Substitutions in a minibinder against a DUF2170 family protein

Target sequence: MKKTKETKNSAFYQQQYRQRLREQGLVKKEVWILPENTTKLLEIEKQFRQSLVKNKNINHKQEFNEMERNEIWSIEALYNKLVQSELVKQSHASIEVIDGVDACLHIIMHEYGDLPLFLSVSNQQIVVECLLWPVDIVKNKTQFNEEILCTRKLFPLSTIAIEKAGDGSVNYIMYGALSSSSLLSNIVYELETLSDNVIKATEAFEHHIALN

Starting minibinder sequence: MEGFIEEVKAMTFASAEEMAAYILAKLKEMFREIGNDPDLPTEKAKRRMFRVALGIYRYAYRIVRKRFGNQ

In silico complex, binder last:
């Protein structure tokens, strides 16, 4: 009469499977996840079973970190990444932190006539802005305001607005807004796009400026 | 227009409001000088100088933010 051995039941085969995993140097970790992330967890587990000494594993880790960027940027973190970017390393831009009630990045875009941009981060968004000109030098504000509202599509990713600053100045600005967790590549693209649009807007609307 | 940025950096202002008002007044003065300059006979030449003056204004205004903090 055959003895019922673990070699012939589910518990035995599971023990053999776990033993093979331990022999490969793997460890078991238990996690709590939402059910809709099960497939994603299995894909990540497959990647973690690969050796970290392989060059492919190093490349996957870099790509994985980029694909899983969900953190909200701080000004300090974004500053540190931007100064390492090709934009700054190749001297196409200069960046400094400006302290204040809400810290921001001051960015000089050298290829756009040393155009100064200001980048701020909140819980909801990254805003990049550039000063256009003071409201006081516009000949007919009502006419100009209607024109910029009607022509918004001329400046992709950018919006013209009026800003009343704490120093009492009132200026037209151009700005773009991104998610506060945007990829660095999207932030760099926004810096360049806004700079180009400021140049285009200056040329397109300079006839609205009073020459006295 | 030359030397304006260096002049502003050397000046003392009691407040951000005072400094911003000064810079605005200087922009208006630059525009008036460009509009009335007989050595700029064409509209194209005047428009180029207005763009230069706007660039100076944008750069000078950044000094307000740097000196008095972001607002």
């Amino acid at each position: 009469m055959k003895k019922t051995k673990e070699t012939k039941n589910s518990a035995f085969y599971q023990q053999q499977y776990r033993q093979r995993l331990r022999e490969q140097g793997l460890v078991k970790k238990e996690v709590w996840i939402l059910p809709e992330n099960t497939t994603k967890l299995l894909e990540i587990e497959k990647q973690f079973r690969q050796s970290l000494v392989k060059n492919k594993n190093i490349n996957h880790k870099q790509e994985f970190n980029e694909m899983e960027r969900n953190e909200i940027w701080s000004i300090e973190a974004l500053y540190n990444k931007l100064v390492q970017s090709e934009l700054v390393k190749q001297s196409h831009a200069s960046i400094e932190v400006i302290d204040g009630v809400d810290a921001c990045l001051h960015i000089i875009m050298h290829e756009y006539g040393d155009l100064p941009l200001f980048l701020s981060v909140s819980n909801q968004q990254i805003v990049v802005e550039c000063l256009l000109w003071p409201v006081d030098i516009v000949k007919n504000k009502t006419q100009f305001n209607e024109e910029i509202l009607c022509t918004r599509k001329l400046f992709p990713l950018s919006t013209i607005a009026i800003e009343k600053a704490g120093d009492g100045s009132v200026n037209y600005i151009m700005y773009g807004a991104l998610s506060s967790s945007s990829l660095l590549s999207n932030i760099v693209y926004e810096l360049e796009t806004l700079s180009d649009n400021v140049i285009k807007a200056t040329e397109a609307f300079e006839h609205h400026i009073a020459l006295n | 227009m030359e030397g304006f940025i260096e002049e502003v950096k050397a000046m003392t202002f009691a407040s951000a409001e005072e400094m911003a008002a000064y810079i605005l007044a200087k922009l208006k003065e630059m525009f008036r000088e460009i509009g009335n300059d007989p050595d700029l006979p064409t509209e194209k030449a005047k428009r180029r100088m207005f763009r230069v003056a706007l660039g100076i204004y944008r750069y000078a205004y950044r000094i307000v933010r740097k000196r008095f903090g972001n607002q």

The site on the DUF2170 family protein combined hydrophobic strand residues, including Phe118, Leu131, Trp133 and Pro134, with the acids Glu96, Glu129, Asp136, Asp167 and Glu206. The 71-residue binder engaged it mainly through helices 2 and 3. All structures and binding outcomes here were computed rather than measured. Each mutant was made from, and compared with, the best design so far, called the working design.

Mutant 1. Tyrosine 57 in helix 3, which lay against target Leu131 and Pro134 and hydrogen-bonded to Asn171, was changed to isoleucine. The predicted effect was detrimental. Ile57 made no persistent contact, and binder Tyr61 lost its hydrogen bonds, suggesting that the ring also supported its neighbor.

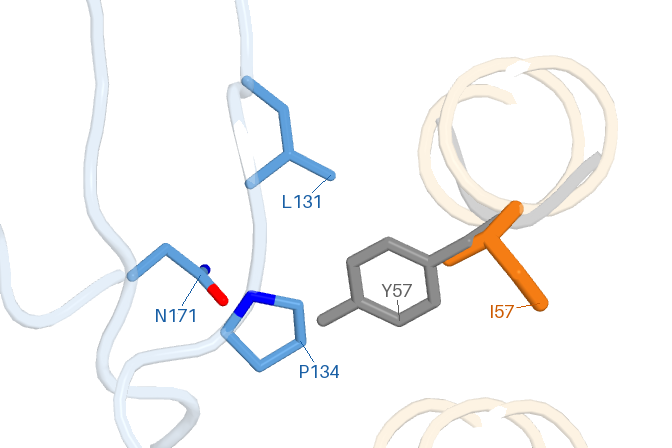
Tyrosine 57 (gray) to isoleucine (orange), with target Leu131, Pro134 and Asn171 (blue). Dashes in these pictures mark polar contacts in a single prediction; only those that persist from model to model count as bonds in the text.

Mutant 2. In helix 3, phenylalanine 50 was changed to glycine and arginine 58 to serine. Phe50 had touched target Leu211; Arg58 had lain against target Pro116 and hydrogen-bonded to Thr202 and the backbone of Leu131 and Leu132. The modelled interaction was severely undermined. Both small replacements only grazed the target, and either loss could have been responsible.

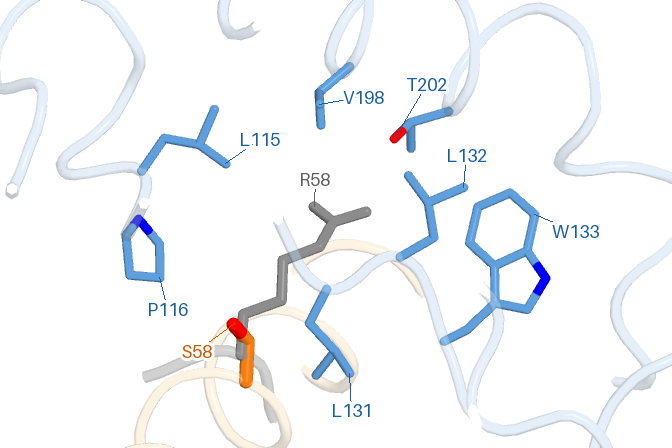
Arginine 58 to serine, with target Pro116, Leu131, Leu132 and Thr202.

Mutant 3. Arginine 32 in helix 2, which rested on target Asn212, was changed to proline. The binder was predicted to grip far more loosely. It could not be placed reliably, perhaps because proline, lacking a backbone amide hydrogen, disrupted the helix.

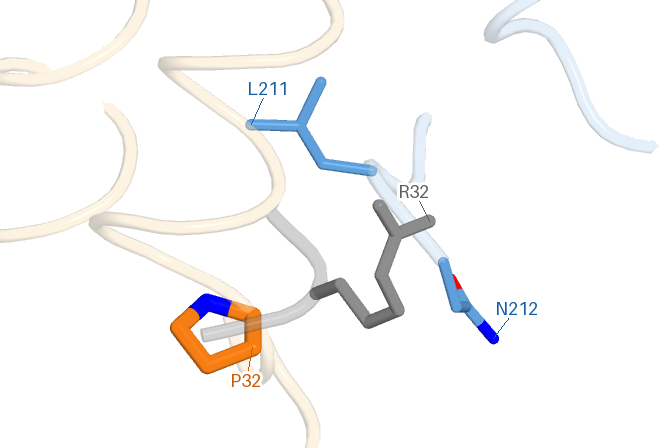
Arginine 32 to proline, with target Leu211 and Asn212.

Mutant 4. Tyrosine 57, the partner of target Leu131, Pro134 and Asn171, was changed to leucine. The prediction put this mutant far behind the working design. Leu57 kept both hydrophobic contacts but could not bond to Asn171, and binder Tyr61 lost target Asp167. Hydrophobicity alone was apparently insufficient here.

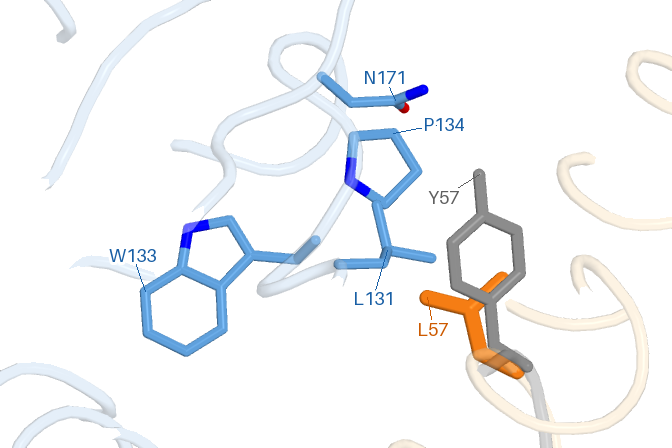
Tyrosine 57 to leucine, with target Leu131, Pro134 and Asn171.

Mutant 5. Arginine 65 in helix 3 was changed to tyrosine, and asparagine 70 in the following loop to threonine. Arg65 had engaged target Phe118 and Glu129, and Asn70 target Asp102 and Cys104. The modelled binder held about as firmly. Tyr65 retained Phe118 and Thr70 bonded to the target backbone at Val101 and Asp102, possibly offsetting the lost Glu129 salt bridge.

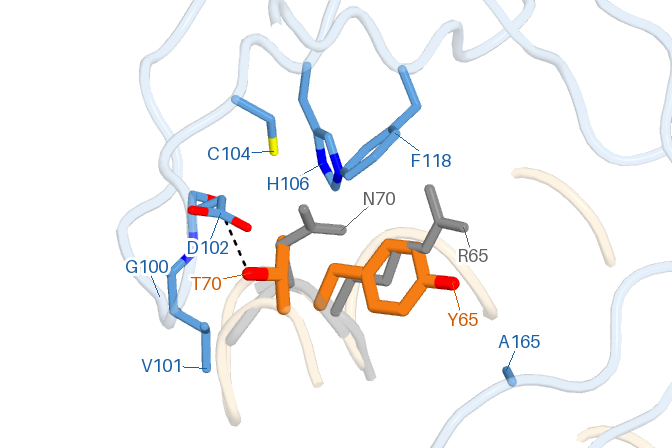
Arginine 65 to tyrosine and asparagine 70 to threonine, with target Val101, Asp102 and Phe118.

Mutant 6. Glycine 35 in helix 2, which grazed target Leu211, was changed to lysine, and the backbone-binding arginine 58 to tryptophan. The predicted association seemed to hold. In a shifted pose, Trp58 met target Phe118, Leu131 and Ile173, while Lys35 brushed target Asn212. Binder Arg51 took over the backbone hydrogen bonds, which may explain the tolerance.

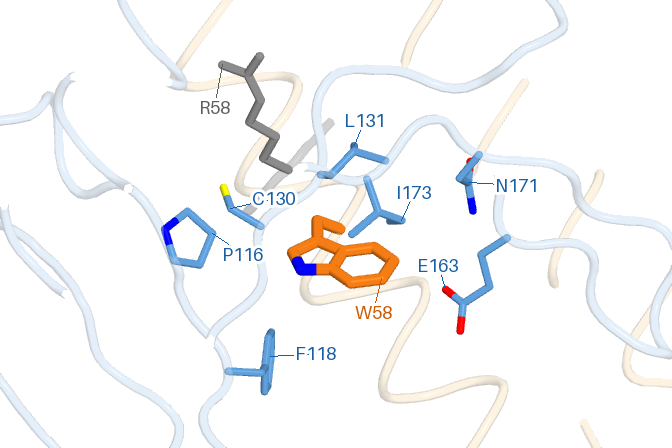
Arginine 58 to tryptophan, with target Phe118, Leu131 and Ile173.

Mutant 7. Leucine 27 in helix 2, which touched target Pro134, was changed to glutamine, and arginine 51 in helix 3, salt-bridged to target Glu206, to methionine. The computed effect was strongly detrimental. No dependable binding arrangement emerged, so the hydrophobic and electrostatic losses could not be told apart.

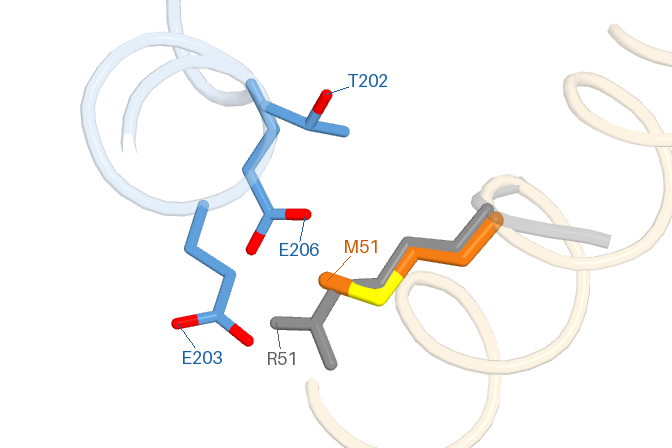
Arginine 51 to methionine, overlaid on the working design's pose, with target Thr202, Glu203 and Glu206.

Mutant 8. In helix 2, alanine 16, which touched target Asp167, was changed to tyrosine, and glycine 35, near target Leu211, to isoleucine. The predicted interaction was greatly weakened. Tyr16 met target Ala165 and Ile35 met Leu211, but binder Ala20 and Tyr61 lost Asp167. The bulky ring may have crowded that target loop.

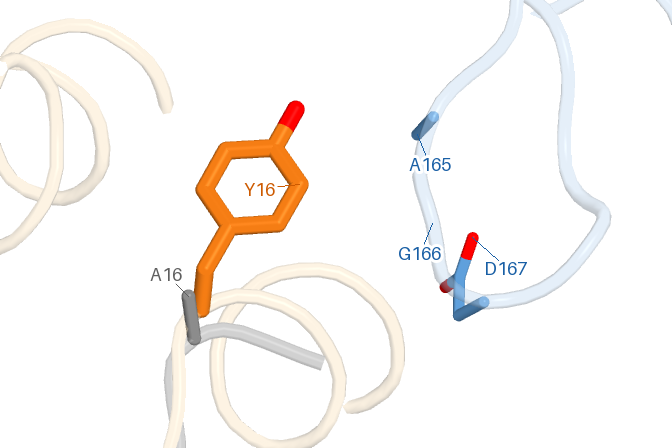
Alanine 16 to tyrosine, with target Ala165, Gly166 and Asp167.

Mutant 9. Phenylalanine 50, which rested on target Leu211, was changed to leucine. The binder was predicted to grip more tightly. Leu50 reached both target Ile209 and Leu211, and binder Ile34 also met Leu211, suggesting that a branched aliphatic side chain fitted this hydrophobic patch better. This mutant became the working design.

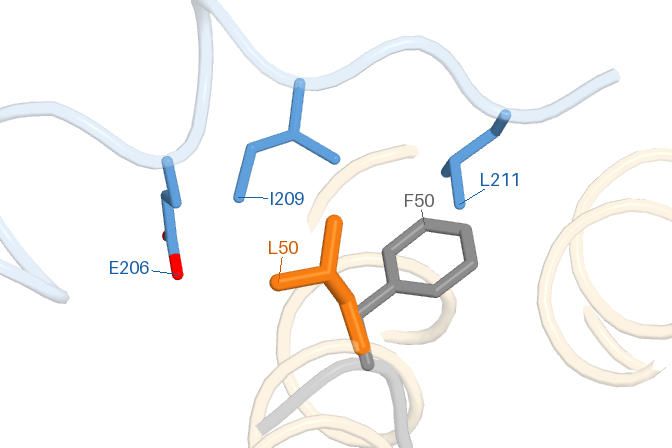
Phenylalanine 50 to leucine, with target Ile209 and Leu211.

Mutant 10. Arginine 51, salt-bridged to target Glu206, was changed to histidine. The prediction came out about level, and the substitution was not retained. His51 hydrogen-bonded to Glu206 and touched target Thr202 and Glu203, plausibly compensating for the lost charge pair.

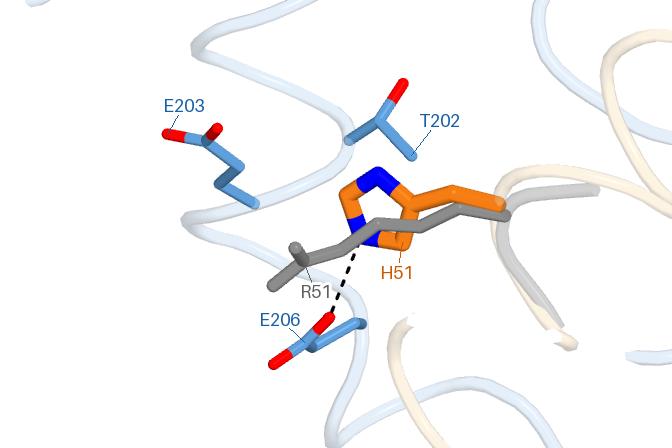
Arginine 51 to histidine, with target Thr202, Glu203 and Glu206.

Mutant 11. In helix 3, leucine 54, which lay on target Trp133, was changed to tyrosine, and lysine 66, which engaged target Glu96 and Ile98, to leucine. The modelled binder held less firmly. Tyr54 added target Thr202, Glu206 and Ile209, but Leu66 could not form the Glu96 salt bridge, and binder Phe31 and Ile34 lost target Leu211. These losses probably outweighed the gains.

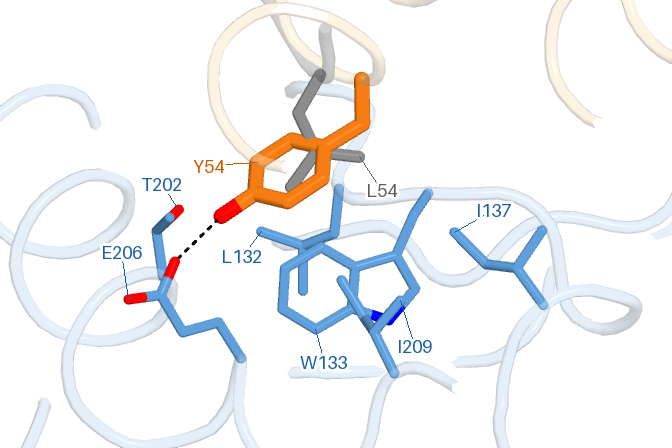
Leucine 54 to tyrosine, with target Trp133, Thr202, Glu206 and Ile209.

Mutant 12. Arginine 58, bonded to target Leu131, Leu132 and Thr202, was changed to valine. The predicted association deteriorated sharply. Val58 still touched target Pro116 and Leu131 but made none of the hydrogen bonds, implying that arginine's polar tip mattered.

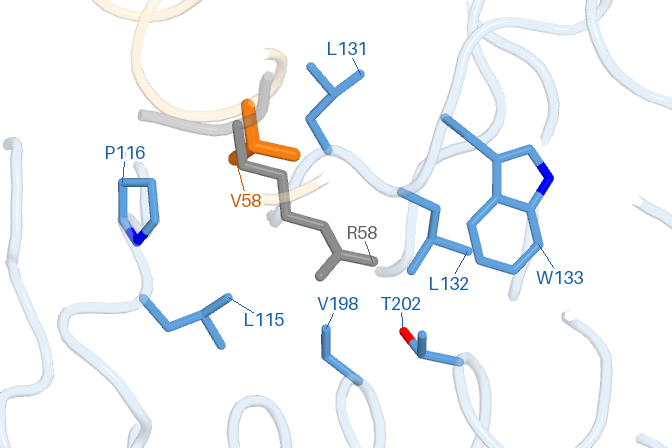
Arginine 58 to valine, with target Pro116, Leu131, Leu132 and Thr202.

Mutant 13. Alanine 20 in helix 2, which sat against target Asp167, was changed to glutamate. The predicted effect was highly detrimental. Glu20 brought a negative charge close to Asp167, probably causing repulsion, and binder Arg47 and Tyr57 lost their respective bonds to target Glu206 and Asn171.

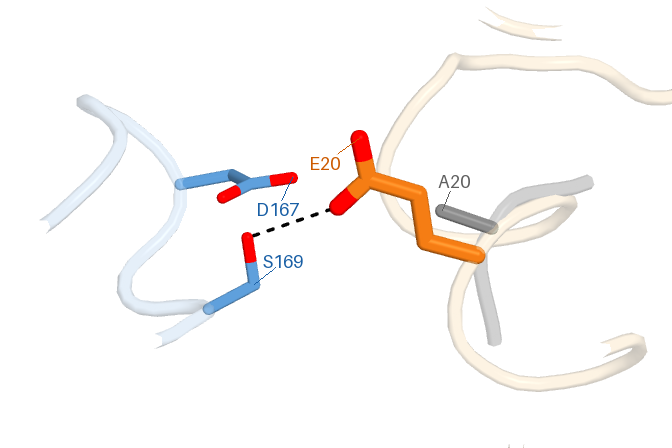
Alanine 20 to glutamate, with target Asp167 and Ser169.

Mutant 14. Arginine 58, which bound the target backbone, was changed to serine, and arginine 65, which engaged target Phe118 and Glu129, to histidine. The computed interaction was badly undermined. The binder's placement became uncertain, plausibly because two polar anchors were removed together.

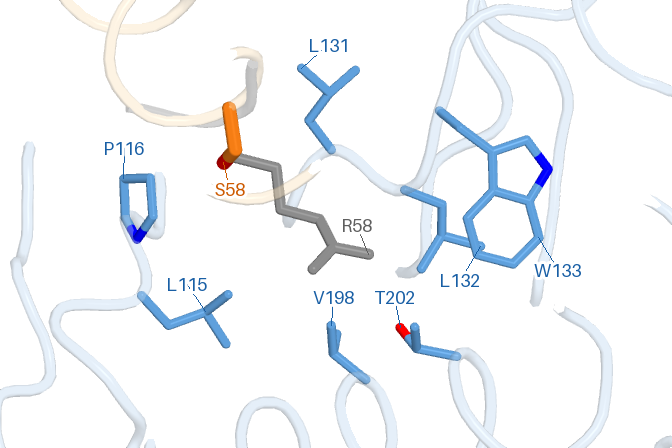
Arginine 58 to serine, overlaid on the working design's pose, with target Leu131, Leu132 and Thr202.

Mutant 15. Arginine 62 in helix 3, which paired with target Glu96 and touched His106, Ile108 and Pro116, was changed to serine. A tighter grip was predicted. Ser62 hydrogen-bonded to target His106 and touched Pro116 and Phe118, while binder Tyr59 gained target Ile108 and Asp114. The smaller residue may have let the helix settle against the strands. This substitution was carried forward.

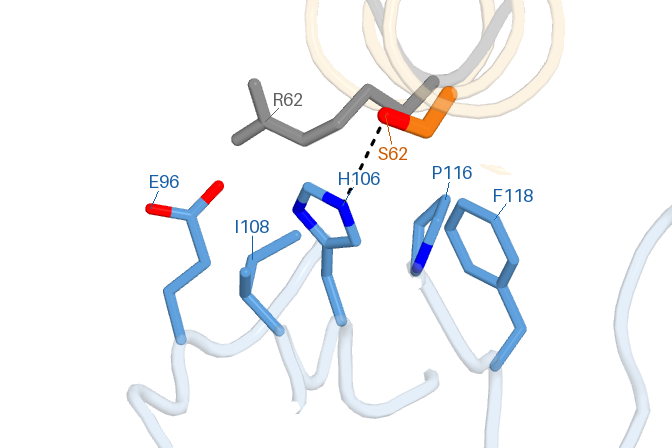
Arginine 62 to serine, with target Glu96, His106, Pro116 and Phe118.

Mutant 16. Glutamate 17 in helix 2, which touched target Asp167, was changed to phenylalanine. The prediction was roughly level with the working design, which was kept. Phe17 touched target Asp167 and Gly168; the charge at this position apparently mattered little.

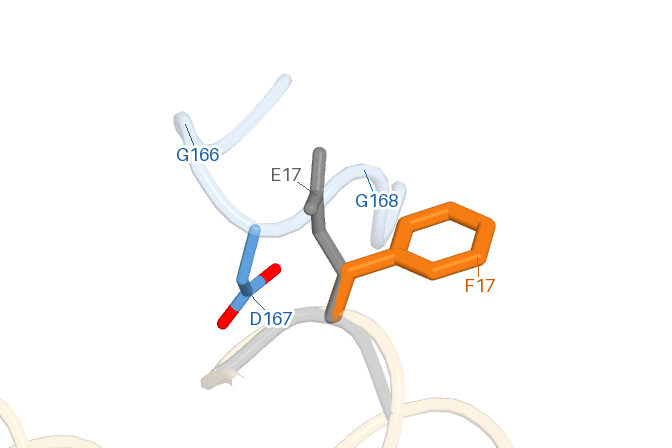
Glutamate 17 to phenylalanine, with target Asp167 and Gly168.

Mutant 17. Glutamate 17, beside target Asp167, was changed to lysine, and leucine 54, on target Trp133, to valine. The modelled binder held about as firmly, and neither substitution was retained. Both residues kept their partners, suggesting that a smaller aliphatic group could suffice against Trp133.

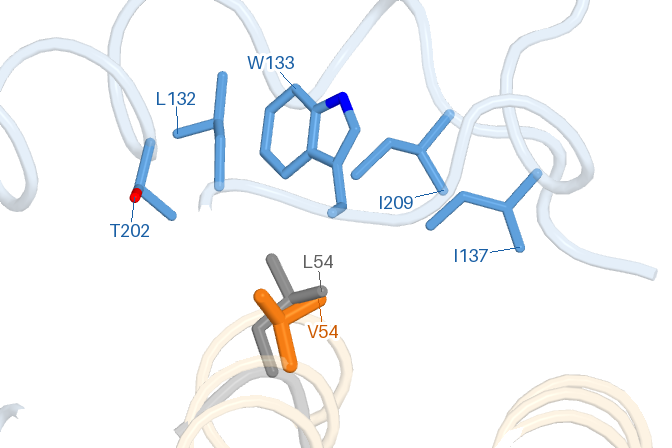
Leucine 54 to valine, with target Trp133 and Ile209.

Mutant 18. Phenylalanine 31 in helix 2 was changed to alanine, and tyrosine 61 in helix 3 to methionine. Phe31 had touched target Ile137, Ile209 and Leu211; Tyr61 had touched target Leu131 and hydrogen-bonded to Asp167 and Ser169. The predicted association improved, and both substitutions were kept. Ala31 made only glancing contacts and Met61 retained Leu131, while binder Ala16 gained target Asp167 and binder Lys28 settled against target Asp136 and Ile137. Reduced bulk may have seated helix 2 better, but neither substitution was tested alone.

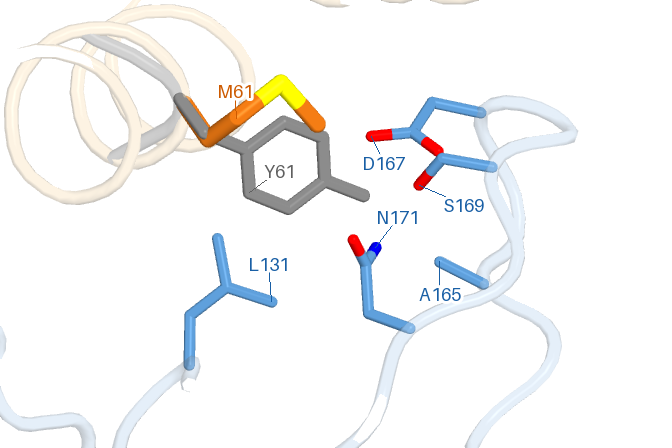
Tyrosine 61 to methionine, with target Leu131, Asp167 and Ser169.

Mutant 18, carrying Ala31, Leu50, Met61 and Ser62, was the best design overall and was predicted to bind far better than the starting design.

Final sequence: MEGFIEEVKAMTFASAEEMAAYILAKLKEMAREIGNDPDLPTEKAKRRMLRVALGIYRYAMSIVRKRFGNQ

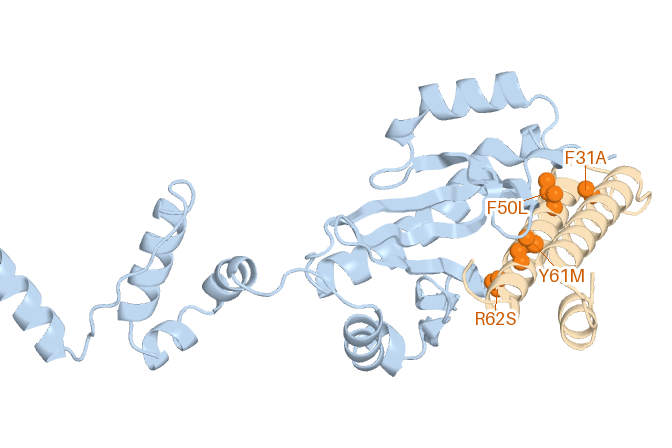
The final complex, with the target pale blue, the binder pale orange and the substituted side chains as orange spheres.

The predictions favored an interface built on helix 3, with binder Tyr57 supplying both a ring and a hydrogen bond, and Arg58 bonding to the target backbone at Leu131 and Leu132. Aliphatic residues suited binder positions 50 and 54, facing target Ile209, Leu211 and Trp133. Serine was preferred to arginine at 62, as was the Ala31 and Met61 pair to the original aromatics. Binder Lys28, Arg47, Arg51, Arg65 and Lys66 complemented the target's acids, although the salt bridges at 51 and 65 appeared replaceable, and position 17 was permissive.

The predictions disfavored aliphatic residues at binder position 57, short side chains at 58, proline at 32 and an acid at 20, beside target Asp167. Tyrosine at 16 or 54 also fared poorly, though each was tested only alongside another substitution.